Client: The target is a helicase-associated domain-containing protein from Alphaproteobacteria, possibly a single domain of it: MSYHARNQALNGPSNDYHLLPVTDRQMRYARAIAEQTALEIPVEAQRDRKSMSAWISAHKPEDPSPFANYPTGKQVAFAERISRSKRRPIPSECFRDKQLMSRWIDQNK

The starting design is a 91-residue minibinder: SPIDEAVEEGIEIVREMDDILERMIENFRRAMLSPAPESIIESMESAIELMLSSINSLIKFLLRFAFEELKLYLIIGYNELMSLKSKYMAD

Structure prediction before any mutation:
Amino acid sequence: MSYHARNQALNGPSNDYHLLPVTDRQMRYARAIAEQTALEIPVEAQRDRKSMSAWISAHKPEDPSPFANYPTGKQVAFAERISRSKRRPIPSECFRDKQLMSRWIDQNK
Amino acid sequence: SPIDEAVEEGIEIVREMDDILERMIENFRRAMLSPAPESIIESMESAIELMLSSINSLIKFLLRFAFEELKLYLIIGYNELMSLKSKYMAD
Repeated sequence: MSYHARNQALNGPSNDYHLLPVTDRQMRYARAIAEQTALEIPVEAQRDRKSMSAWISAHKPEDPSPFANYPTGKQVAFAERISRSKRRPIPSECFRDKQLMSRWIDQNK
Repeated sequence: SPIDEAVEEGIEIVREMDDILERMIENFRRAMLSPAPESIIESMESAIELMLSSINSLIKFLLRFAFEELKLYLIIGYNELMSLKSKYMAD
């Protein structure tokens, strides 16, 4: 189905934003992923923004950072509110492990 | 120390900016679905990209001065920034 035929039926390009051409931003990110994973980007993924977004989400590599298991900023902010309110210090190991931080929050909230 | 206090304030600013960036990206996604006019979408993209750059610069600046314990907070903020950037870049 052609892009033009679909837009004519909808009476405007703004109604089909997800069907617009892939952005330069998406294409650059997809090419980096393809290079890192030794994959080719399917022609189908390059049709529109929605298809490319789905491909990118499915193929971006796992985060190799040694800090990937660190708690989120929201967990830390919440833990700090509990710590001040209850006057209970947060164990330092919780700042390096999101599961430990989650457990501490649950036990002290 | 005055330097440690300034870094602690900077860490709070990074947290606030990460929260704002998250809301900006959520608003951008909603605007694409509504849909908003193209000029509005483009303005949102420009604002998000400026915020990404600003947070990245602030974190890198603070890391030059932070003691080891404060660096943990900056690393956490950086992880959040990278997660948000990944979500935005996919859209």

How does it sit on the target?

Consultant: The structures and outcomes we discuss all come from computation, and none is a measurement. The binder has three helices, and the third supplies most of the contacts. Its Leu72, Tyr73, Ile75 and Ile76 lie against a largely nonpolar target patch that includes Phe67, Tyr70, Val76 and Phe95. Farther along, its end meets the target's Arg25, Gln26 and Tyr29.

From the first helix, Arg15 and Glu22 form salt bridges with target Glu80 and Lys74, respectively, while Met32 rests on target Tyr17. Glu45, in the second helix, pairs with target Arg25. Each mutant is compared with the parent, meaning the best design up to that point.

Client: What does E22R do in the first helix?

Consultant: It is expected to reduce affinity sharply. Binder Glu22 pairs with target Lys74, and arginine would put a positive charge opposite another positive charge. Repulsion is a likely cause, though the mutant has no reliable placement on the target to confirm it. The starting design remains the parent.

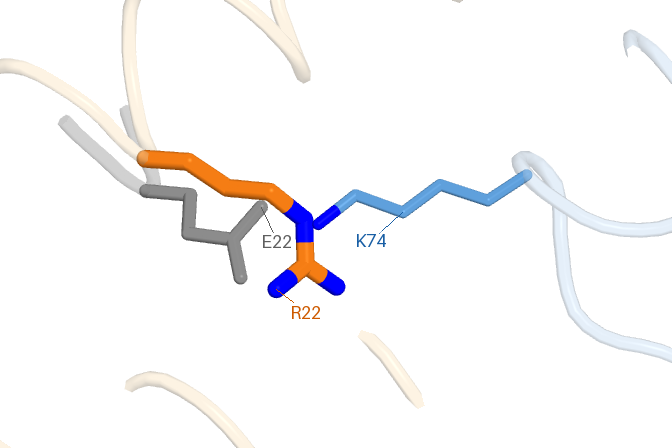
E22R is overlaid on the parent's pose near target Lys74, with the old side chain gray, the new one orange and the target's residues blue. Throughout, dashed lines are the polar contacts of just the one model drawn; the text follows the consensus of the predictions, so the two can differ.

Client: And A90V, at the end of the third helix?

Consultant: That mutant ranks far lower and is dropped. The backbone of binder Ala90 forms a hydrogen bond to target Gln26, whereas with valine no trustworthy complex emerges. Valine is bulkier and less suited to a helix, so it may crowd this spot or distort the backbone that makes the bond.

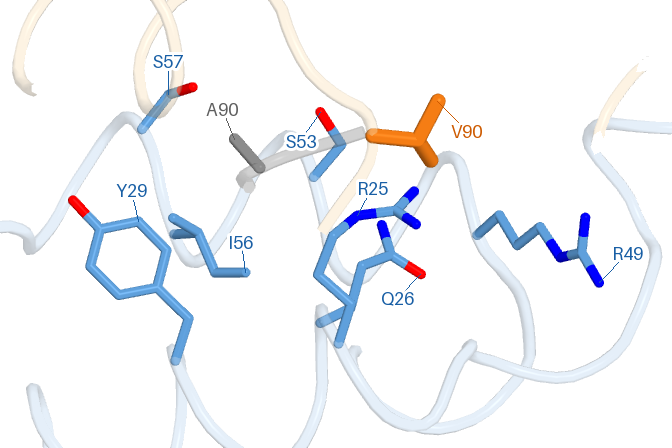
A90V is superimposed on the parent's pose, with target residues including Arg25, Gln26 and Tyr29.

Client: How does Y73V fare in the same helix?

Consultant: It is predicted to destabilize the complex, so the parent stays. Binder Tyr73 lies against target Val76 and Phe95 and hydrogen-bonds to target Glu80. The mutant's position is uncertain, but valine lacks both the ring and the hydroxyl, and is probably too short to reach these partners.

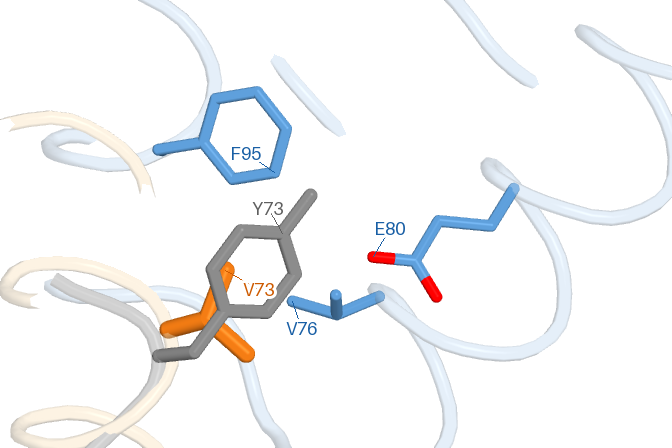
Y73V is shown with target Val76, Glu80 and Phe95.

Client: What about E80D, at the binder's own Glu80?

Consultant: This is expected to enhance affinity, and the mutant becomes the parent. The glutamate, in the third helix, has no lasting contact with the target, while aspartate hydrogen-bonds to the backbone of target Gly73. The charge is the same, so the benefit probably comes from geometry: one methylene fewer holds the carboxylate where the backbone can meet it.

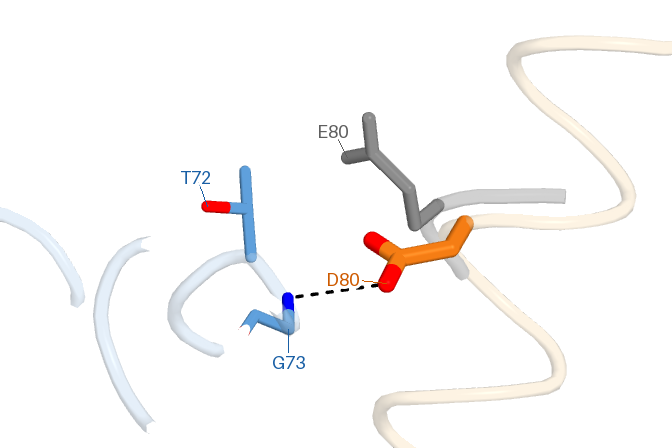
E80D appears beside target Thr72 and Gly73.

Client: What happens with D91M, at the binder's C-terminus?

Consultant: It ranks higher and is carried forward alongside E80D. Aspartate and methionine both hydrogen-bond to target Arg25 through their backbone, which needs no particular side chain. The contacts therefore do not explain the gain.

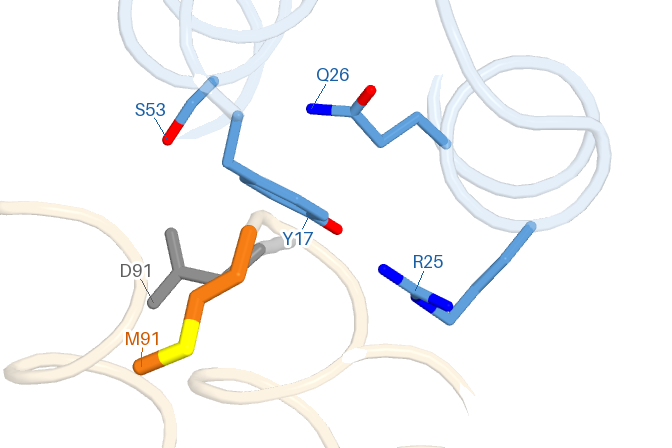
D91M is drawn with target Tyr17, Arg25, Gln26 and Ser53.

Client: And P35G, in the loop after the first helix?

Consultant: Predicted affinity is about the same, and the parent is kept. Binder Pro35 rests against target Asn15, while glycine only grazes target Ser14. The proline's contact seems to contribute little.

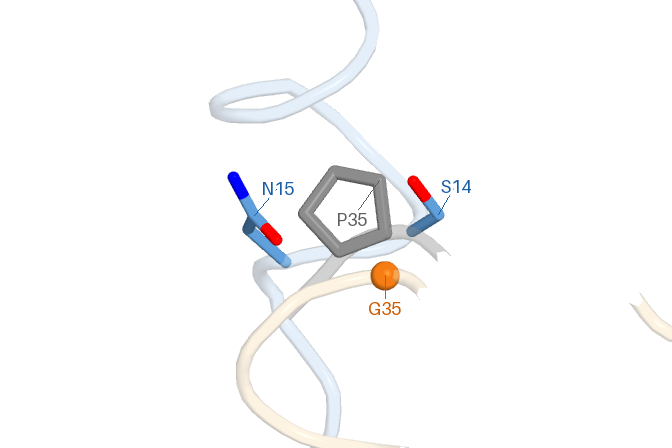
P35G is shown near target Ser14 and Asn15, with the parent overlaid on the mutant's pose.

Client: What does D80E do, now that the binder has Met91?

Consultant: It is predicted to destabilize the complex greatly, so Asp80 stays. The hydrogen bond to the backbone of target Gly73 disappears, and glutamate merely brushes that residue and target Thr72. This reversal agrees with the earlier comparison: two acids can behave very differently when a contact seems to depend on length.

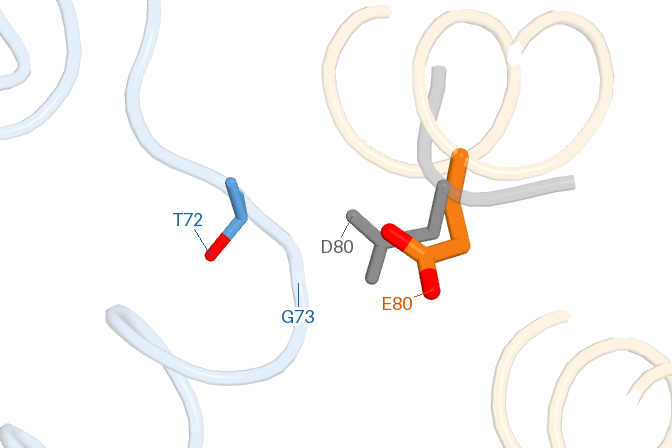
D80E is pictured next to target Thr72 and Gly73.

Client: How about E22M?

Consultant: The mutant ranks far lower and is set aside. Methionine cannot form the salt bridge with target Lys74 and finds no stable partner. The binder shifts, losing the bridge from its Arg15 to target Glu80, along with the packing of its Met32 on target Tyr17 and its Leu72 on target Tyr70. New contacts, from binder Pro35 to target Tyr17 and binder Glu38 to target Arg25, do not compensate. Since both neutral and positive replacements fare badly, the negative charge itself appears to anchor the pose.

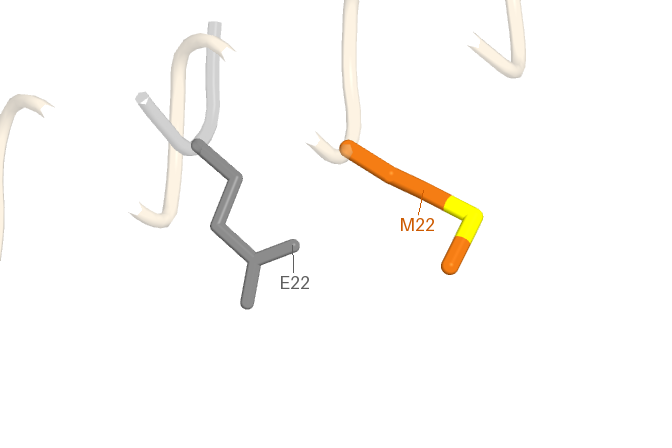
E22M is shown with the parent laid onto the mutant's pose and no target residue near enough to draw.

Client: What comes of L33E, late in the first helix?

Consultant: It is predicted to stabilize the complex, giving a new parent, L33E/E80D/D91M. Leucine has no persistent contact here, but glutamate lies against target Tyr17, perhaps using its methylenes while its charge stays in water. Elsewhere, binder Ala90 gains packing on target Tyr29, while target Arg25 loses a hydrogen bond from binder Tyr88 and packing from binder Met89. The benefit may reflect the new Tyr17 contact, this rearrangement, or both.

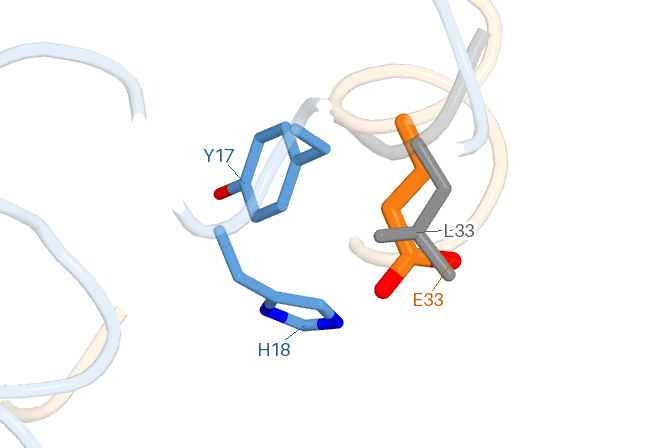
L33E is seen with target Tyr17 and His18, the parent superimposed on the mutant's pose.

Client: And P35G on this parent?

Consultant: The ranking is essentially unchanged, so proline stays. Neither residue holds a contact with the target here, although binder Met89 regains its packing on target Arg25. Similar results in two backgrounds suggest that this loop position does not need proline's rigidity.

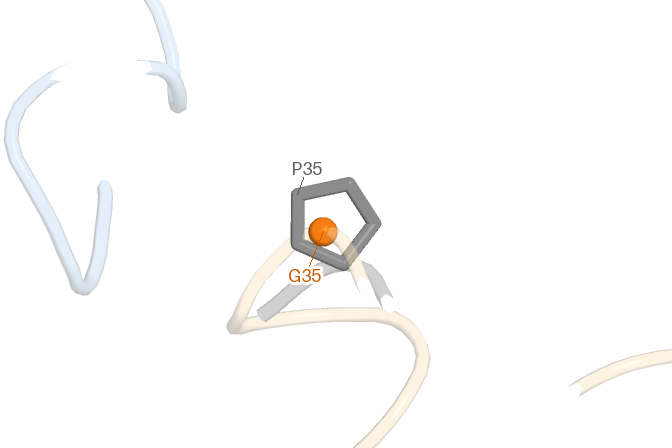
P35G is displayed with no target residue close enough to include.

Client: What does D80H give?

Consultant: A large reduction in affinity is expected, and the parent stands. Histidine loses the hydrogen bond to target Gly73 without making a steady contact of its own, and binder Ile76 comes away from target Thr72. Like glutamate, it probably cannot match the short reach that suits aspartate to this stretch of backbone.

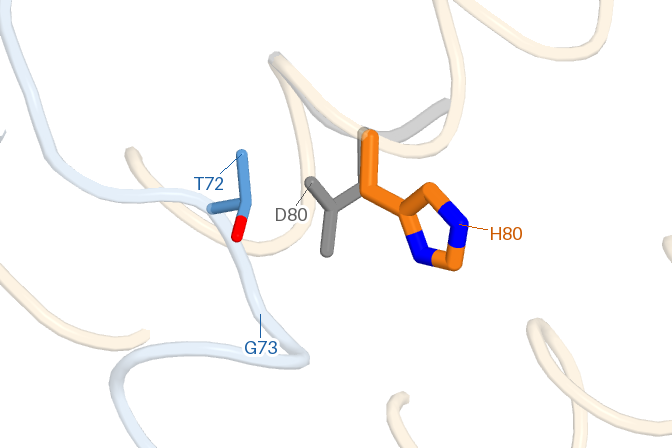
D80H is drawn alongside target Thr72 and Gly73.

Client: How does R15W compare, in the first helix?

Consultant: It ranks about level with the parent and is not adopted. Binder Arg15 forms a salt bridge with target Glu80, whereas tryptophan lies on target Gly73 and Val76. Binder Tyr73 then loses its packing on target Val76 and Phe95, and binder Leu72 moves from target Arg96 to Phe95. The gains and losses seem to cancel.

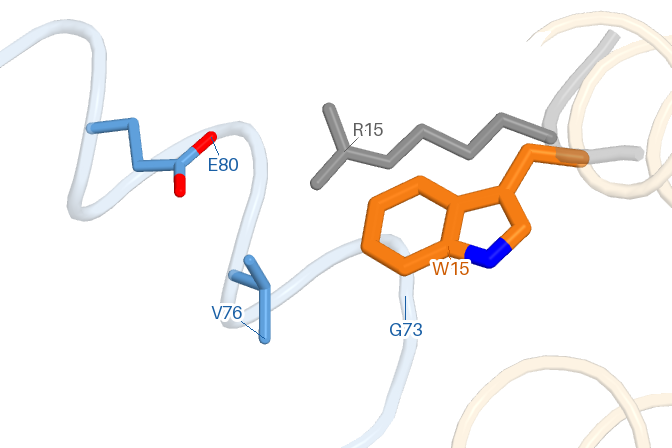
R15W appears with target Gly73, Val76 and Glu80.

Client: What about I75Y, in the third helix?

Consultant: This mutation is expected to reduce affinity, so it is left out. Binder Ile75 nestles against target Phe67 and Tyr70. With tyrosine, the binder takes a different pose in which that position has no consistent contact. The larger ring may not fit beside the two target aromatics.

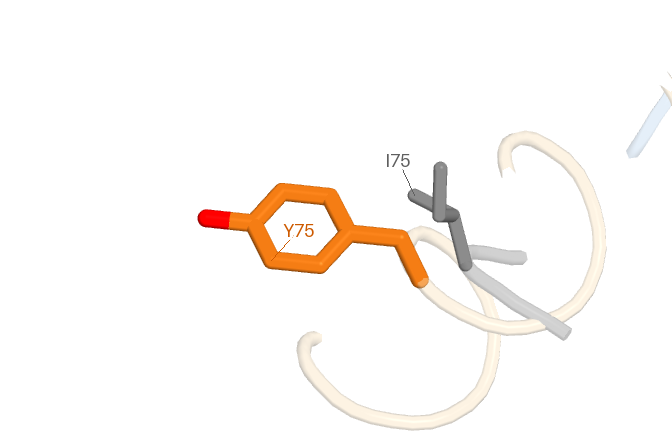
I75Y is shown with the parent overlaid on the mutant's pose and no target residue within drawing range.

Client: And I76Y, next door?

Consultant: It ranks lower, leaving the parent in place. Binder Ile76 sits among target Tyr70, Pro71, Thr72 and Val76. Tyrosine keeps only Pro71 and Val76 of these, while adding a hydrogen bond to the backbone of target Phe95 and a backbone-to-backbone one with target Gly73. The pose shifts, and binder Arg15 loses its salt bridge with target Glu80. The new bonds apparently do not repay the disturbed fit.

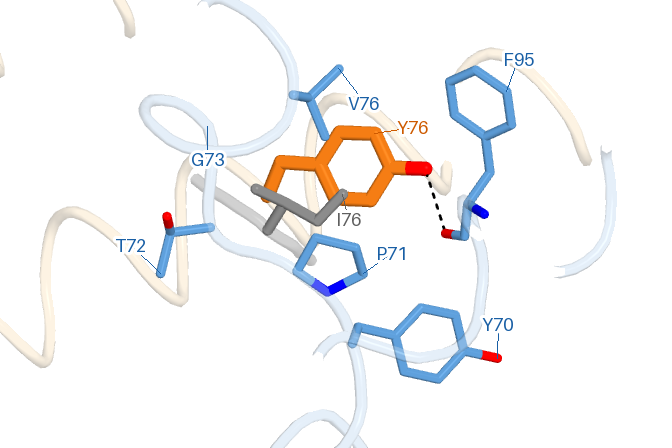
I76Y is pictured among target Tyr70, Pro71, Thr72, Gly73, Val76 and Phe95.

Client: What is the effect of I75E?

Consultant: It is predicted to destabilize the complex and is not kept. Glutamate still touches target Phe67 and Tyr70, as isoleucine does, but the binder shifts. A carboxylate next to those rings probably pays a price for shedding water. Taken with I75Y, this suggests that the site prefers a compact, nonpolar side chain.

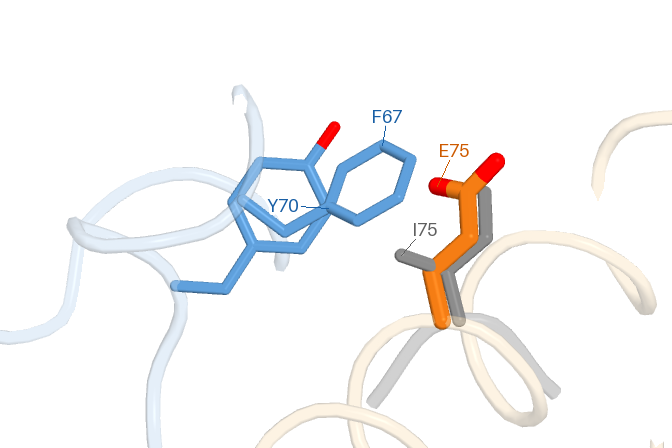
I75E is seen beside target Phe67 and Tyr70.

Client: How does Y73S turn out?

Consultant: It ranks far below the parent, which is retained. In that parent, binder Tyr73 lies against target Val76 and Phe95, while the serine mutant cannot be placed with confidence. Serine offers a hydroxyl and valine a small nonpolar surface, yet neither substitutes for tyrosine, so the ring's size and reach are probably what matter.

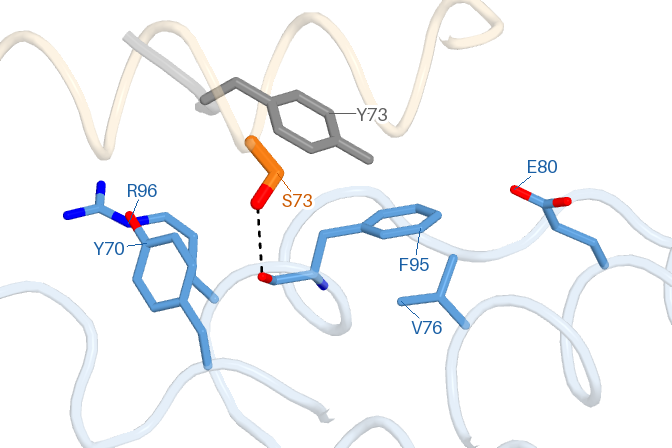
Y73S is shown with target Tyr70, Val76, Glu80, Phe95 and Arg96.

Client: Which design is best overall?

Consultant: It is L33E/E80D/D91M, which ranks far higher than the start and has a confidently predicted interface: SPIDEAVEEGIEIVREMDDILERMIENFRRAMESPAPESIIESMESAIELMLSSINSLIKFLLRFAFEELKLYLIIGYNDLMSLKSKYMAM

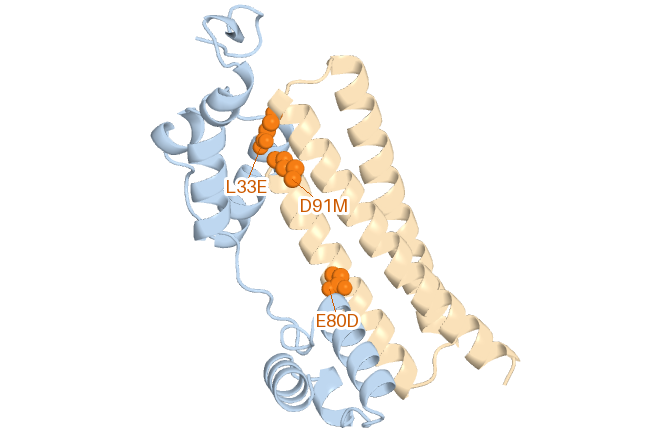
The whole final complex is shown with the target pale blue, the binder pale orange and the side chains of L33E/E80D/D91M as orange spheres.

Client: So what does this target want from a binder?

Consultant: The predictions favor a nonpolar core on the binder's third helix: compact Ile75 against target Phe67 and Tyr70, Ile76 among target Tyr70, Pro71, Thr72 and Val76, and the large ring of Tyr73 over target Val76 and Phe95. Around that core, they favor two precisely placed acids, binder Glu22 opposite target Lys74 and the short Asp80 at the backbone of target Gly73.

Toward the other end of the interface, they favor binder Glu33 beside target Tyr17 and a small Ala90 by target Gln26 and Tyr29. Methionine ranks above aspartate at binder position 91, for no evident structural reason. There is some freedom at binder position 35, which tolerates glycine, and at position 15, which tolerates tryptophan.

The changes to avoid, as modelled, are removing or reversing the charge at binder position 22, shrinking Tyr73, enlarging Asp80 or Ala90, putting tyrosine at 75 or 76, and placing an acid at 75.